# Design review: a minibinder for a eukaryotic ACB domain-containing protein

Target, an ACB domain-containing protein: MSAQSESFQKAVEDSKKLTSKPGPTELLELYALYKVGTGEDFSKATAPGMFDMKGKAKYNAWKKVAEEDKLTPEAAQAKYVELVEKLKGTYGYDANKVPETVGA

Starting binder: SERAVARRIHRMAKKFTKRRDLVNWLKRVMREIGSREAMRRILDQVLRRWKEEFQEDFEDGAAPNVLREFQAAVRLFREIKQEVLDAEGQ

Predicted structure:
Amino acid sequence: MSAQSESFQKAVEDSKKLTSKPGPTELLELYALYKVGTGEDFSKATAPGMFDMKGKAKYNAWKKVAEEDKLTPEAAQAKYVELVEKLKGTYGYDANKVPETVGA
Amino acid sequence: SERAVARRIHRMAKKFTKRRDLVNWLKRVMREIGSREAMRRILDQVLRRWKEEFQEDFEDGAAPNVLREFQAAVRLFREIKQEVLDAEGQ
């Protein structure tokens, strides 16, 4: 179990509050940094099926960060935070976007 | 219905990691349907749905390597389609 910084935890929550959707390359980068940042072991990743294009893109993005860039969980967390701050600027951010209501 | 079979194939084909296993499974589906022409229409629907799904998932934002992998997968699916349709129902 890898430790997660408070800034990483906040960035994960903030990434769900963007007012416009980032592009697929940006979403794949977020995914890959999240997997490495949370300490997931790429050597145990399940290979995607022949026609699972989204799964292949995710798998390859994760592989790059884990095996080519060789990021530690701490480095991946820091880069995740940086990326989310950039995306908030590009795509907009609303701290109140969480759709929970009091009562019911 | 042919649309329901196409949806099932679209979902299930993503799980196969080996060409031979998918070919054998599709041959069984064709035997169950009992019509080579119906199977051809169904497989054409699967390819169309798969291209639509790729477009929805990646739009104009697919990286070059992702696009190349998709194009290779489309070619592979067409080869599998022809192999299944050419089968004598064995």
């Amino acid at each position: 179990m890898s430790a997660q910084s408070e800034s990483f935890q906040k960035a994960v929550e903030d990434s769900k509050k963007l007012t416009s959707k980032p592009g697929p390359t940006e979403l794949l980068e977020l995914y890959a940094l999240y997997k490495v940042g949370t300490g997931e072991d790429f050597s145990k990743a399940t290979a995607p099926g022949m026609f699972d294009m989204k799964g292949k893109a995710k798998y390859n993005a994760w592989k790059k960060v884990a095996e080519e860039d060789k990021l530690t969980p701490e480095a991946a967390q820091a880069k995740y935070v940086e990326l989310v701050e950039k995306l908030k600027g590009t795509y907009g951010y609303d701290a109140n976007k969480v759709p929970e209501t009091v009562g019911a | 219905s042919e649309r329901a079979v196409a949806r099932r194939i679209h979902r299930m084909a993503k799980k196969f990691t080996k060409r031979r296993d998918l070919v054998n499974w599709l041959k069984r589906v064709m035997r169950e349907i009992g019509s080579r022409e119906a199977m051809r229409r169904i497989l054409d629907q699967v390819l169309r749905r798969w291209k639509e799904e790729f477009q929805e998932d990646f739009e104009d934002g697919a990286a070059p390597n992702v696009l190349r992998e998709f194009q290779a997968a489309v070619r592979l699916f067409r080869e599998i389609k022809q192999e299944v349709l050419d089968a004598e129902g064995q």

All structures and changes in binding described here are computed predictions, and none has been checked by experiment.

## 1. p.Thr17Gly and p.Ala73Trp

Together, p.Thr17Gly in a binder loop and p.Ala73Trp in helix 4 are predicted to diminish binding sharply. In the starting binder, Thr17 skims the target's Ala47–Met50 loop, while Ala73 sits against target Phe51 and Met53. The variant cannot be placed reliably on the target. Tryptophan may overcrowd the site, or glycine may loosen the loop. The starting binder remains the incumbent, the best design so far.

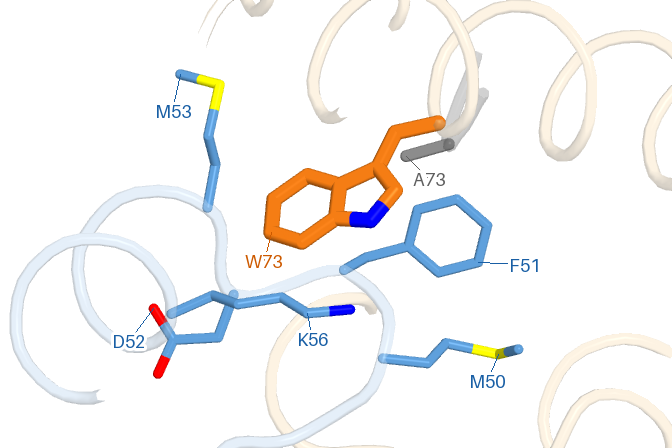
The p.Ala73Trp swap, with the old side chain gray, the new one orange, and target Met50, Phe51, Asp52, Met53 and Lys56 blue. Here and below, any dashes link polar atoms that lie close in one sampled model; some don't hold up in repeat predictions, and the text doesn't count them.

## 2. p.Arg19Val and p.Phe58Val

Predicted binding diminishes with p.Arg19Val in helix 2 and p.Phe58Val in helix 3, so neither is kept. Val19 rests on target Met50, which arginine only brushed. However, Val58 holds none of the phenyl ring's contacts with target Pro24, Met53, Lys54 and Ala57, and binder Phe54 also leaves Met53. Valine is probably too short to span that patch.

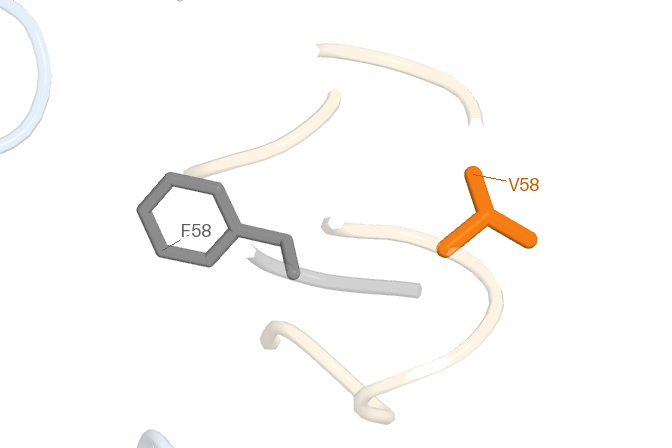
The p.Phe58Val swap, with the old binder overlaid on the new pose and no target residue near enough to draw.

## 3. p.Ala73Leu

On its own, p.Ala73Leu is predicted to diminish binding, and alanine stays. Leucine still meets target Phe51 and Met53, but binder Phe58 comes away from target Met53 and Lys54. As in variant 1, the likely reading is that helix 4 lies too close to the target here to accommodate extra bulk.

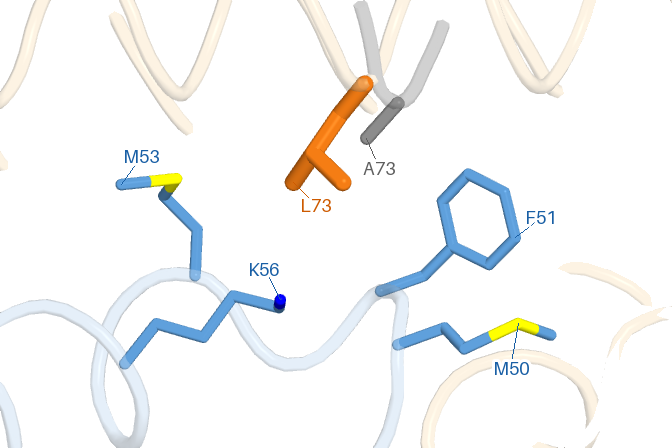
The p.Ala73Leu swap beside target Met50, Phe51, Met53 and Lys56.

## 4. p.Lys14Phe and p.Lys18Trp

Pairing p.Lys14Phe in helix 1 with p.Lys18Trp in the following loop is expected to diminish binding, and the incumbent stands. Phe14 keeps lysine's contact with target Asp52 and adds Phe51, while position 18 still only grazes target Met50. Binder Asn65 gains a hydrogen bond to the backbone of target Ala57, and binder Val66 meets target Lys56 and Ala57. These gains may be outweighed by binder Phe58 leaving target Pro24, Met53 and Lys54, or by the loss of a positive charge beside Asp52.

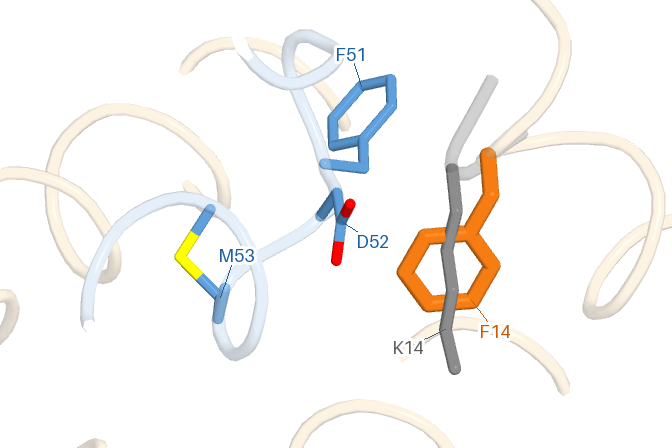
The p.Lys14Phe swap with target Phe51, Asp52 and Met53.

## 5. p.Leu22Trp and p.Asp57Tyr

The variant carrying p.Leu22Trp in helix 2 and p.Asp57Tyr in helix 3 has diminished predicted binding and is set aside. Trp22 covers target Met50 and Phe51, as leucine did. Tyr57 trades target Lys54, a natural partner for aspartate, for Pro24 and Leu28. Binder Ala13 and Asp60 gain contacts, but binder Phe54 and Phe58 both release target Met53, and Phe58 also loses Pro24. The larger rings may seat the binder less favorably.

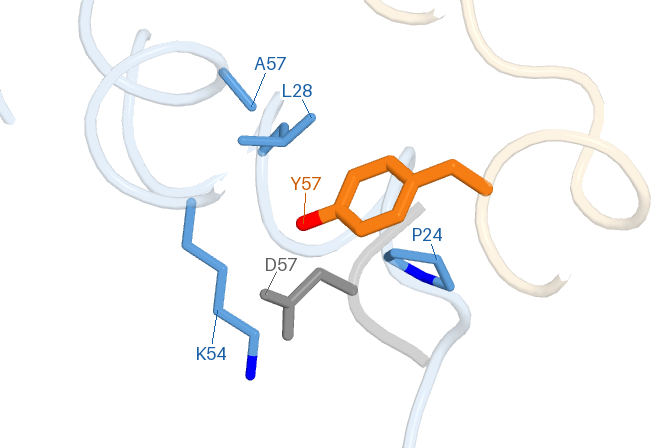
The p.Asp57Tyr swap, with the old binder overlaid on the new pose, near target Pro24, Leu28, Lys54 and Ala57.

## 6. p.Arg19Tyr and p.Phe70Gly

Combining p.Arg19Tyr with p.Phe70Gly in helix 4 is predicted to diminish binding greatly, and both are dropped. In the incumbent, Arg19 hardly reaches target Met50, whereas Phe70 lies against target Met53. The variant yields no trustworthy complex. Glycine removes a hydrophobic ring and tends to destabilize helices, making it a plausible but unproven cause.

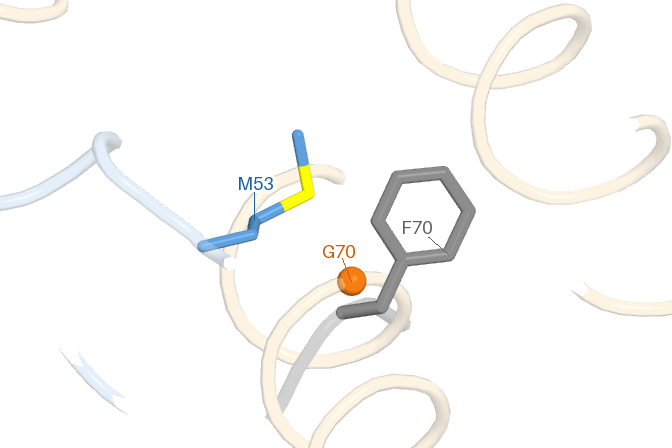
The p.Phe70Gly swap next to target Met53.

## 7. p.Arg19Met and p.Phe54Met

With p.Arg19Met and the helix 3 swap p.Phe54Met, modelled binding diminishes steeply, leaving the incumbent in place. Beforehand, binder Arg19 is at the fringe of target Met50 and binder Phe54 presses on target Met53. Afterwards, the binding geometry is too uncertain to read. Flexible methionine may replace the rigid ring poorly, although the swaps are not tested separately.

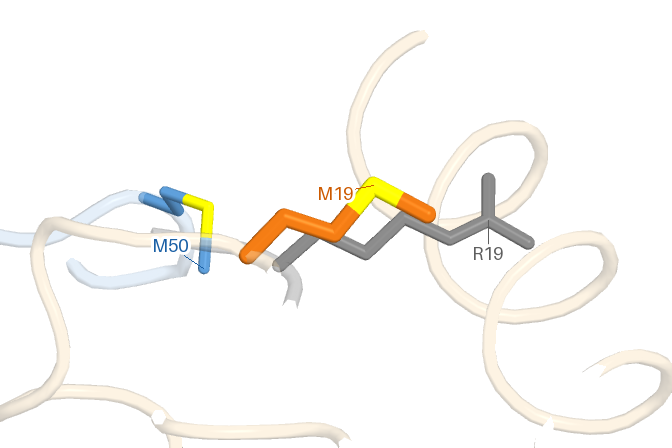
The p.Arg19Met swap next to target Met50.

## 8. p.Met12Glu and p.Ala38Ile

The swaps p.Met12Glu in helix 1 and p.Ala38Ile in helix 3 leave predicted binding essentially unchanged and are not adopted. Neither position has a lasting contact with the target before or after, which probably explains the tolerance. Binder Phe58 loses target Pro24 at no evident cost.

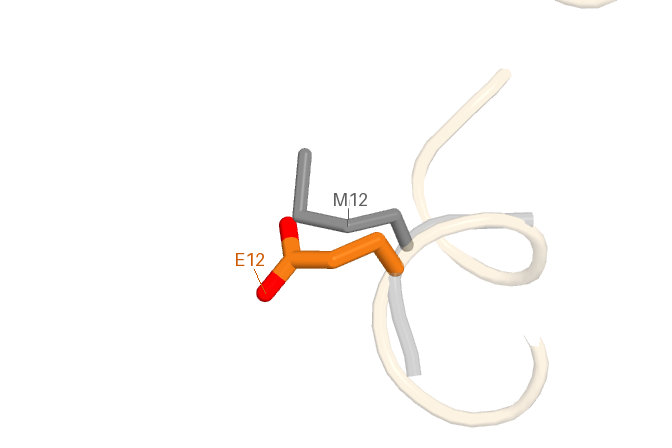
The p.Met12Glu swap, with no target residue close enough to show.

## 9. p.Thr17Phe and p.Asp57Gly

Binding is predicted to diminish when p.Thr17Phe accompanies p.Asp57Gly, so the incumbent holds. Phe17 settles onto target Pro48 and Gly49, which threonine only skimmed, and binder Lys14, Asp60 and Leu76 add contacts. Gly57, however, gives up target Lys54, and binder Phe58 loses target Pro24, Met53 and Lys54. Taken with variant 5, this suggests that an acidic side chain near Lys54 helps to position helix 3.

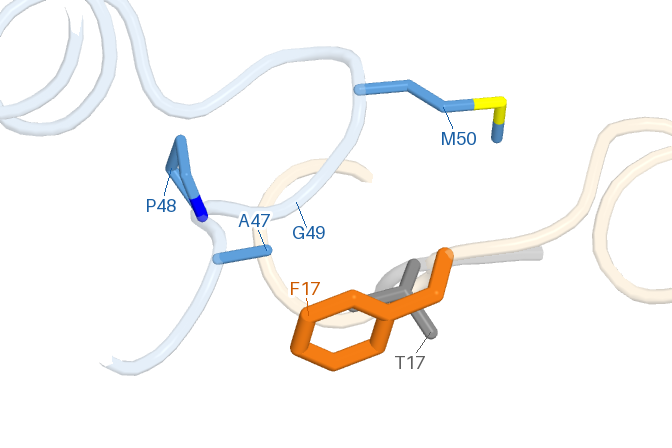
The p.Thr17Phe swap along target Ala47, Pro48, Gly49 and Met50.

## 10. p.Leu76Gln

In helix 4, p.Leu76Gln makes little difference to computed binding, and leucine is retained. Leucine leans on target Phe51, while the polar glutamine only brushes Met50 and Phe51. This particular hydrophobic contact therefore seems dispensable.

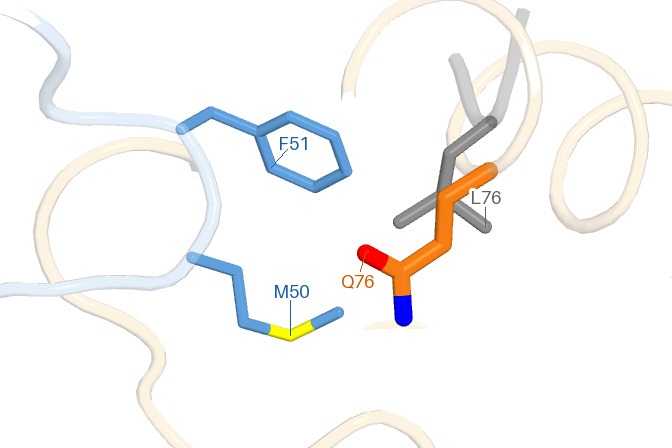
The p.Leu76Gln swap beside target Met50 and Phe51.

## 11. p.Leu22Phe and p.Ala63Pro

Together, p.Leu22Phe and the loop swap p.Ala63Pro are predicted to boost binding, and this variant becomes the incumbent. Phe22 keeps leucine's partners, target Met50 and Phe51, while Pro63 rests on target Thr25, which alanine scarcely reached. Binder Ala13 gains target Phe51, binder Val66 gains target Ala57, and binder Glu69 forms a salt bridge with target Lys56.

A phenyl ring may fit the hydrophobic target loop better, and proline may stiffen the binder loop, but neither can be credited alone. Binder Phe58 loses target Met53 and Lys54 here too, so that loss cannot fully explain the earlier setbacks.

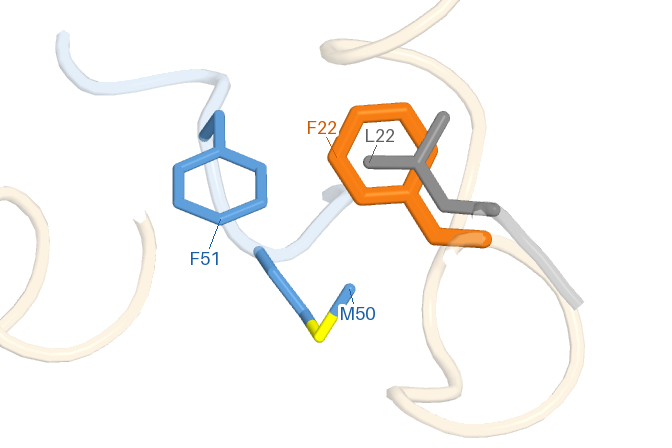
The p.Leu22Phe swap with target Met50 and Phe51.

## 12. p.Trp50Ile

Adding p.Trp50Ile in helix 3 boosts predicted binding and gives a new incumbent. Tryptophan contacts target Phe51 and Met53 and donates a hydrogen bond to the Phe51 backbone. Isoleucine keeps only the nonpolar contact with Phe51, while binder Phe58 regains target Lys54. The smaller side chain may let the helix settle more comfortably, enough to outweigh a lost hydrogen bond.

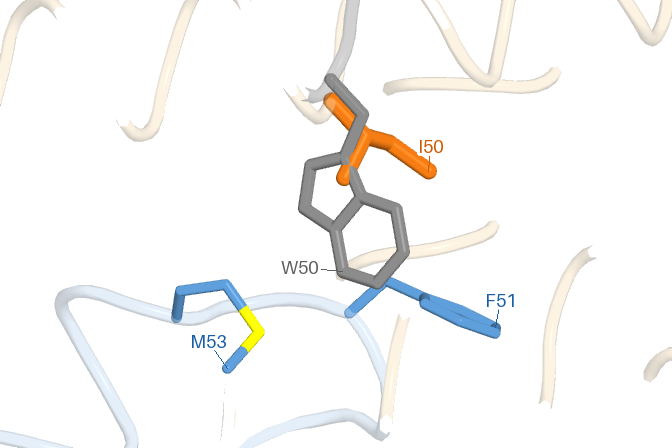
The p.Trp50Ile swap beside target Phe51 and Met53.

## 13. p.Lys14Phe

Tested alone, p.Lys14Phe is predicted to diminish binding, so lysine stays. Both residues touch target Phe51 and Asp52 and form a main-chain hydrogen bond with target Gly49, but the swap costs binder Phe58 its contact with target Ala57. Lysine's positive charge probably suits the acidic Asp52 better than a neutral ring does, which also fits variant 4.

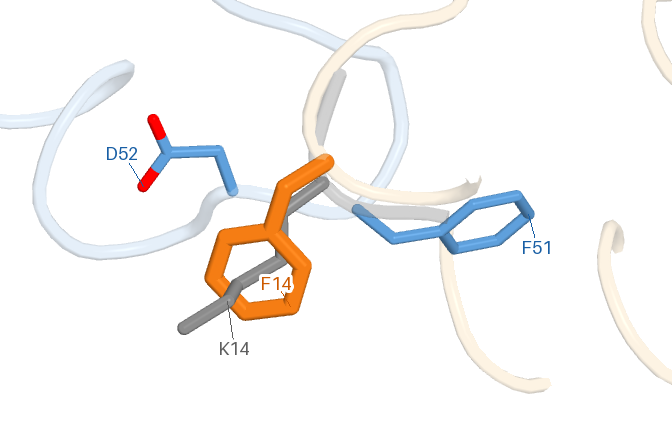
The p.Lys14Phe swap next to target Phe51 and Asp52.

## 14. p.Phe77Tyr

Predicted binding holds roughly steady with p.Phe77Tyr in helix 4, and the incumbent is unchanged. Either ring lies against target Phe51, and the added hydroxyl appears neither to help nor to interfere.

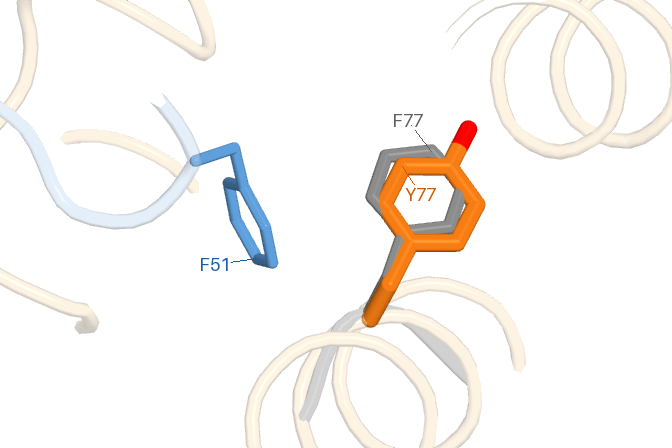
The p.Phe77Tyr swap beside target Phe51.

## 15. p.Glu59Gly and p.Glu69Asp

A boost in binding is predicted for p.Glu59Gly in the loop after helix 3 together with p.Glu69Asp in helix 4, and both join the incumbent. Position 59 has no persistent target contact in either form. Despite the salt bridge seen in variant 11, Glu69 by now only grazes target Met53, Lys56 and Asn60, and Asp69 grazes just Met53 and Asn60. The contacts do not explain the gain, though glycine might ease the turn.

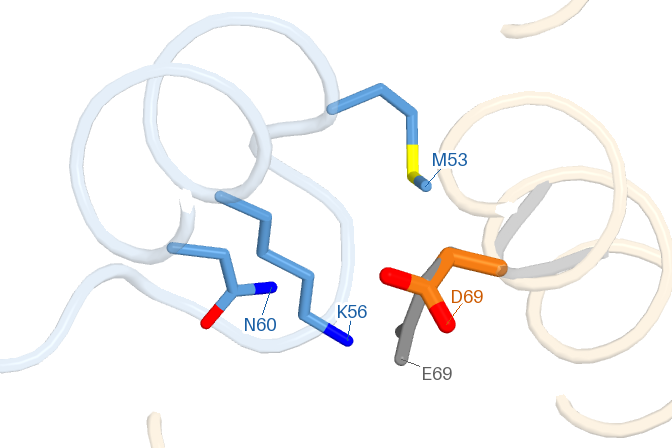
The p.Glu69Asp swap near target Met53, Lys56 and Asn60.

## 16. p.Ala13Trp and p.Arg19Met

Introducing p.Ala13Trp in helix 1 with p.Arg19Met is predicted to diminish binding severely, and neither is carried forward. Trp13 touches target Phe51, as alanine did, and Met19 shifts from the edge of target Met50 onto Phe51. Binder Lys14 loses Phe51, and binder Phe22 loses both Met50 and Phe51. The new side chains seem to crowd out better partners. A contact from binder Phe58 to target Met53 and a salt bridge from binder Asp69 to target Lys56 do not compensate.

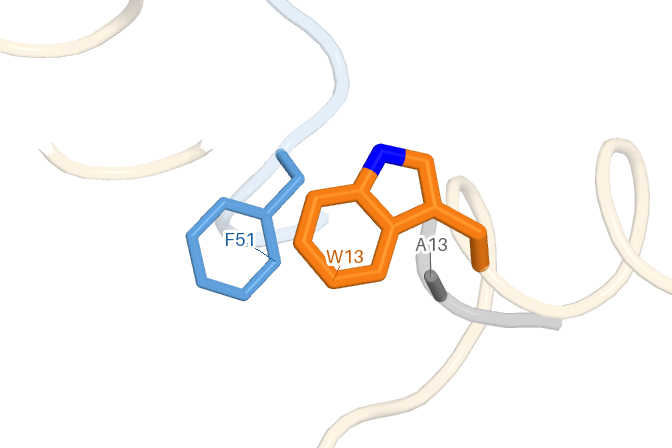
The p.Ala13Trp swap next to target Phe51.

## The resulting design and what the target favors

The best design overall is variant 15, which carries p.Leu22Phe, p.Trp50Ile, p.Glu59Gly, p.Ala63Pro and p.Glu69Asp. Its interface is modelled with confidence, and it is predicted to bind far better than the starting binder.

Final binder: SERAVARRIHRMAKKFTKRRDFVNWLKRVMREIGSREAMRRILDQVLRRIKEEFQEDFGDGAPPNVLRDFQAAVRLFREIKQEVLDAEGQ

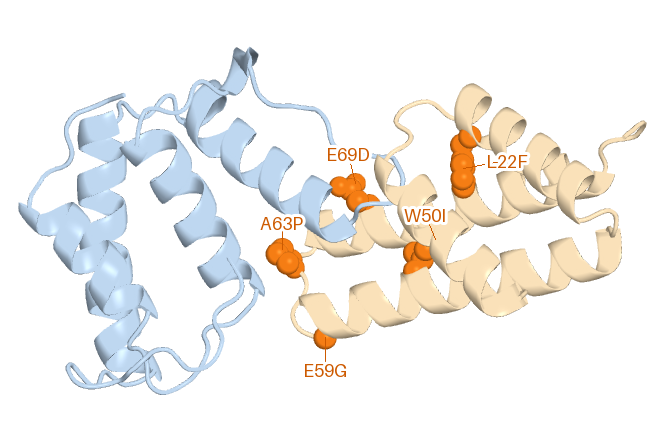
The whole final complex, with the target pale blue, the binder pale orange, and side chains that differ from the start as orange spheres.

The predictions favor a hydrophobic pocket around target Phe51, lined by binder Ala13, Phe22, Ile50, Ala73, Leu76, Phe77 and Ile80, with binder Phe54, Phe70 and Ala73 covering target Met53. Main-chain hydrogen bonds from binder Lys14 and Phe16 hold target Gly49 and Met50. On the target's helices, binder Phe58 spans Pro24, Lys54 and Ala57, binder Val66 adds to the cover of Ala57, and binder Pro63 meets Thr25 and Leu28.

Single swaps support alanine over leucine at binder position 73, isoleucine over tryptophan at 50, and lysine over phenylalanine at 14. Paired swaps point less firmly to phenylalanine at 22, 54, 58 and 70, alanine at 13, aspartate at 57 and 69, glycine at 59 and proline at 63. Glutamine at 76 and tyrosine at 77 are tolerated. The predictions argue against crowding target Phe51 from positions 13 or 73, stripping the rings at 54, 58 or 70, and removing the charges that face target Asp52 and Lys54.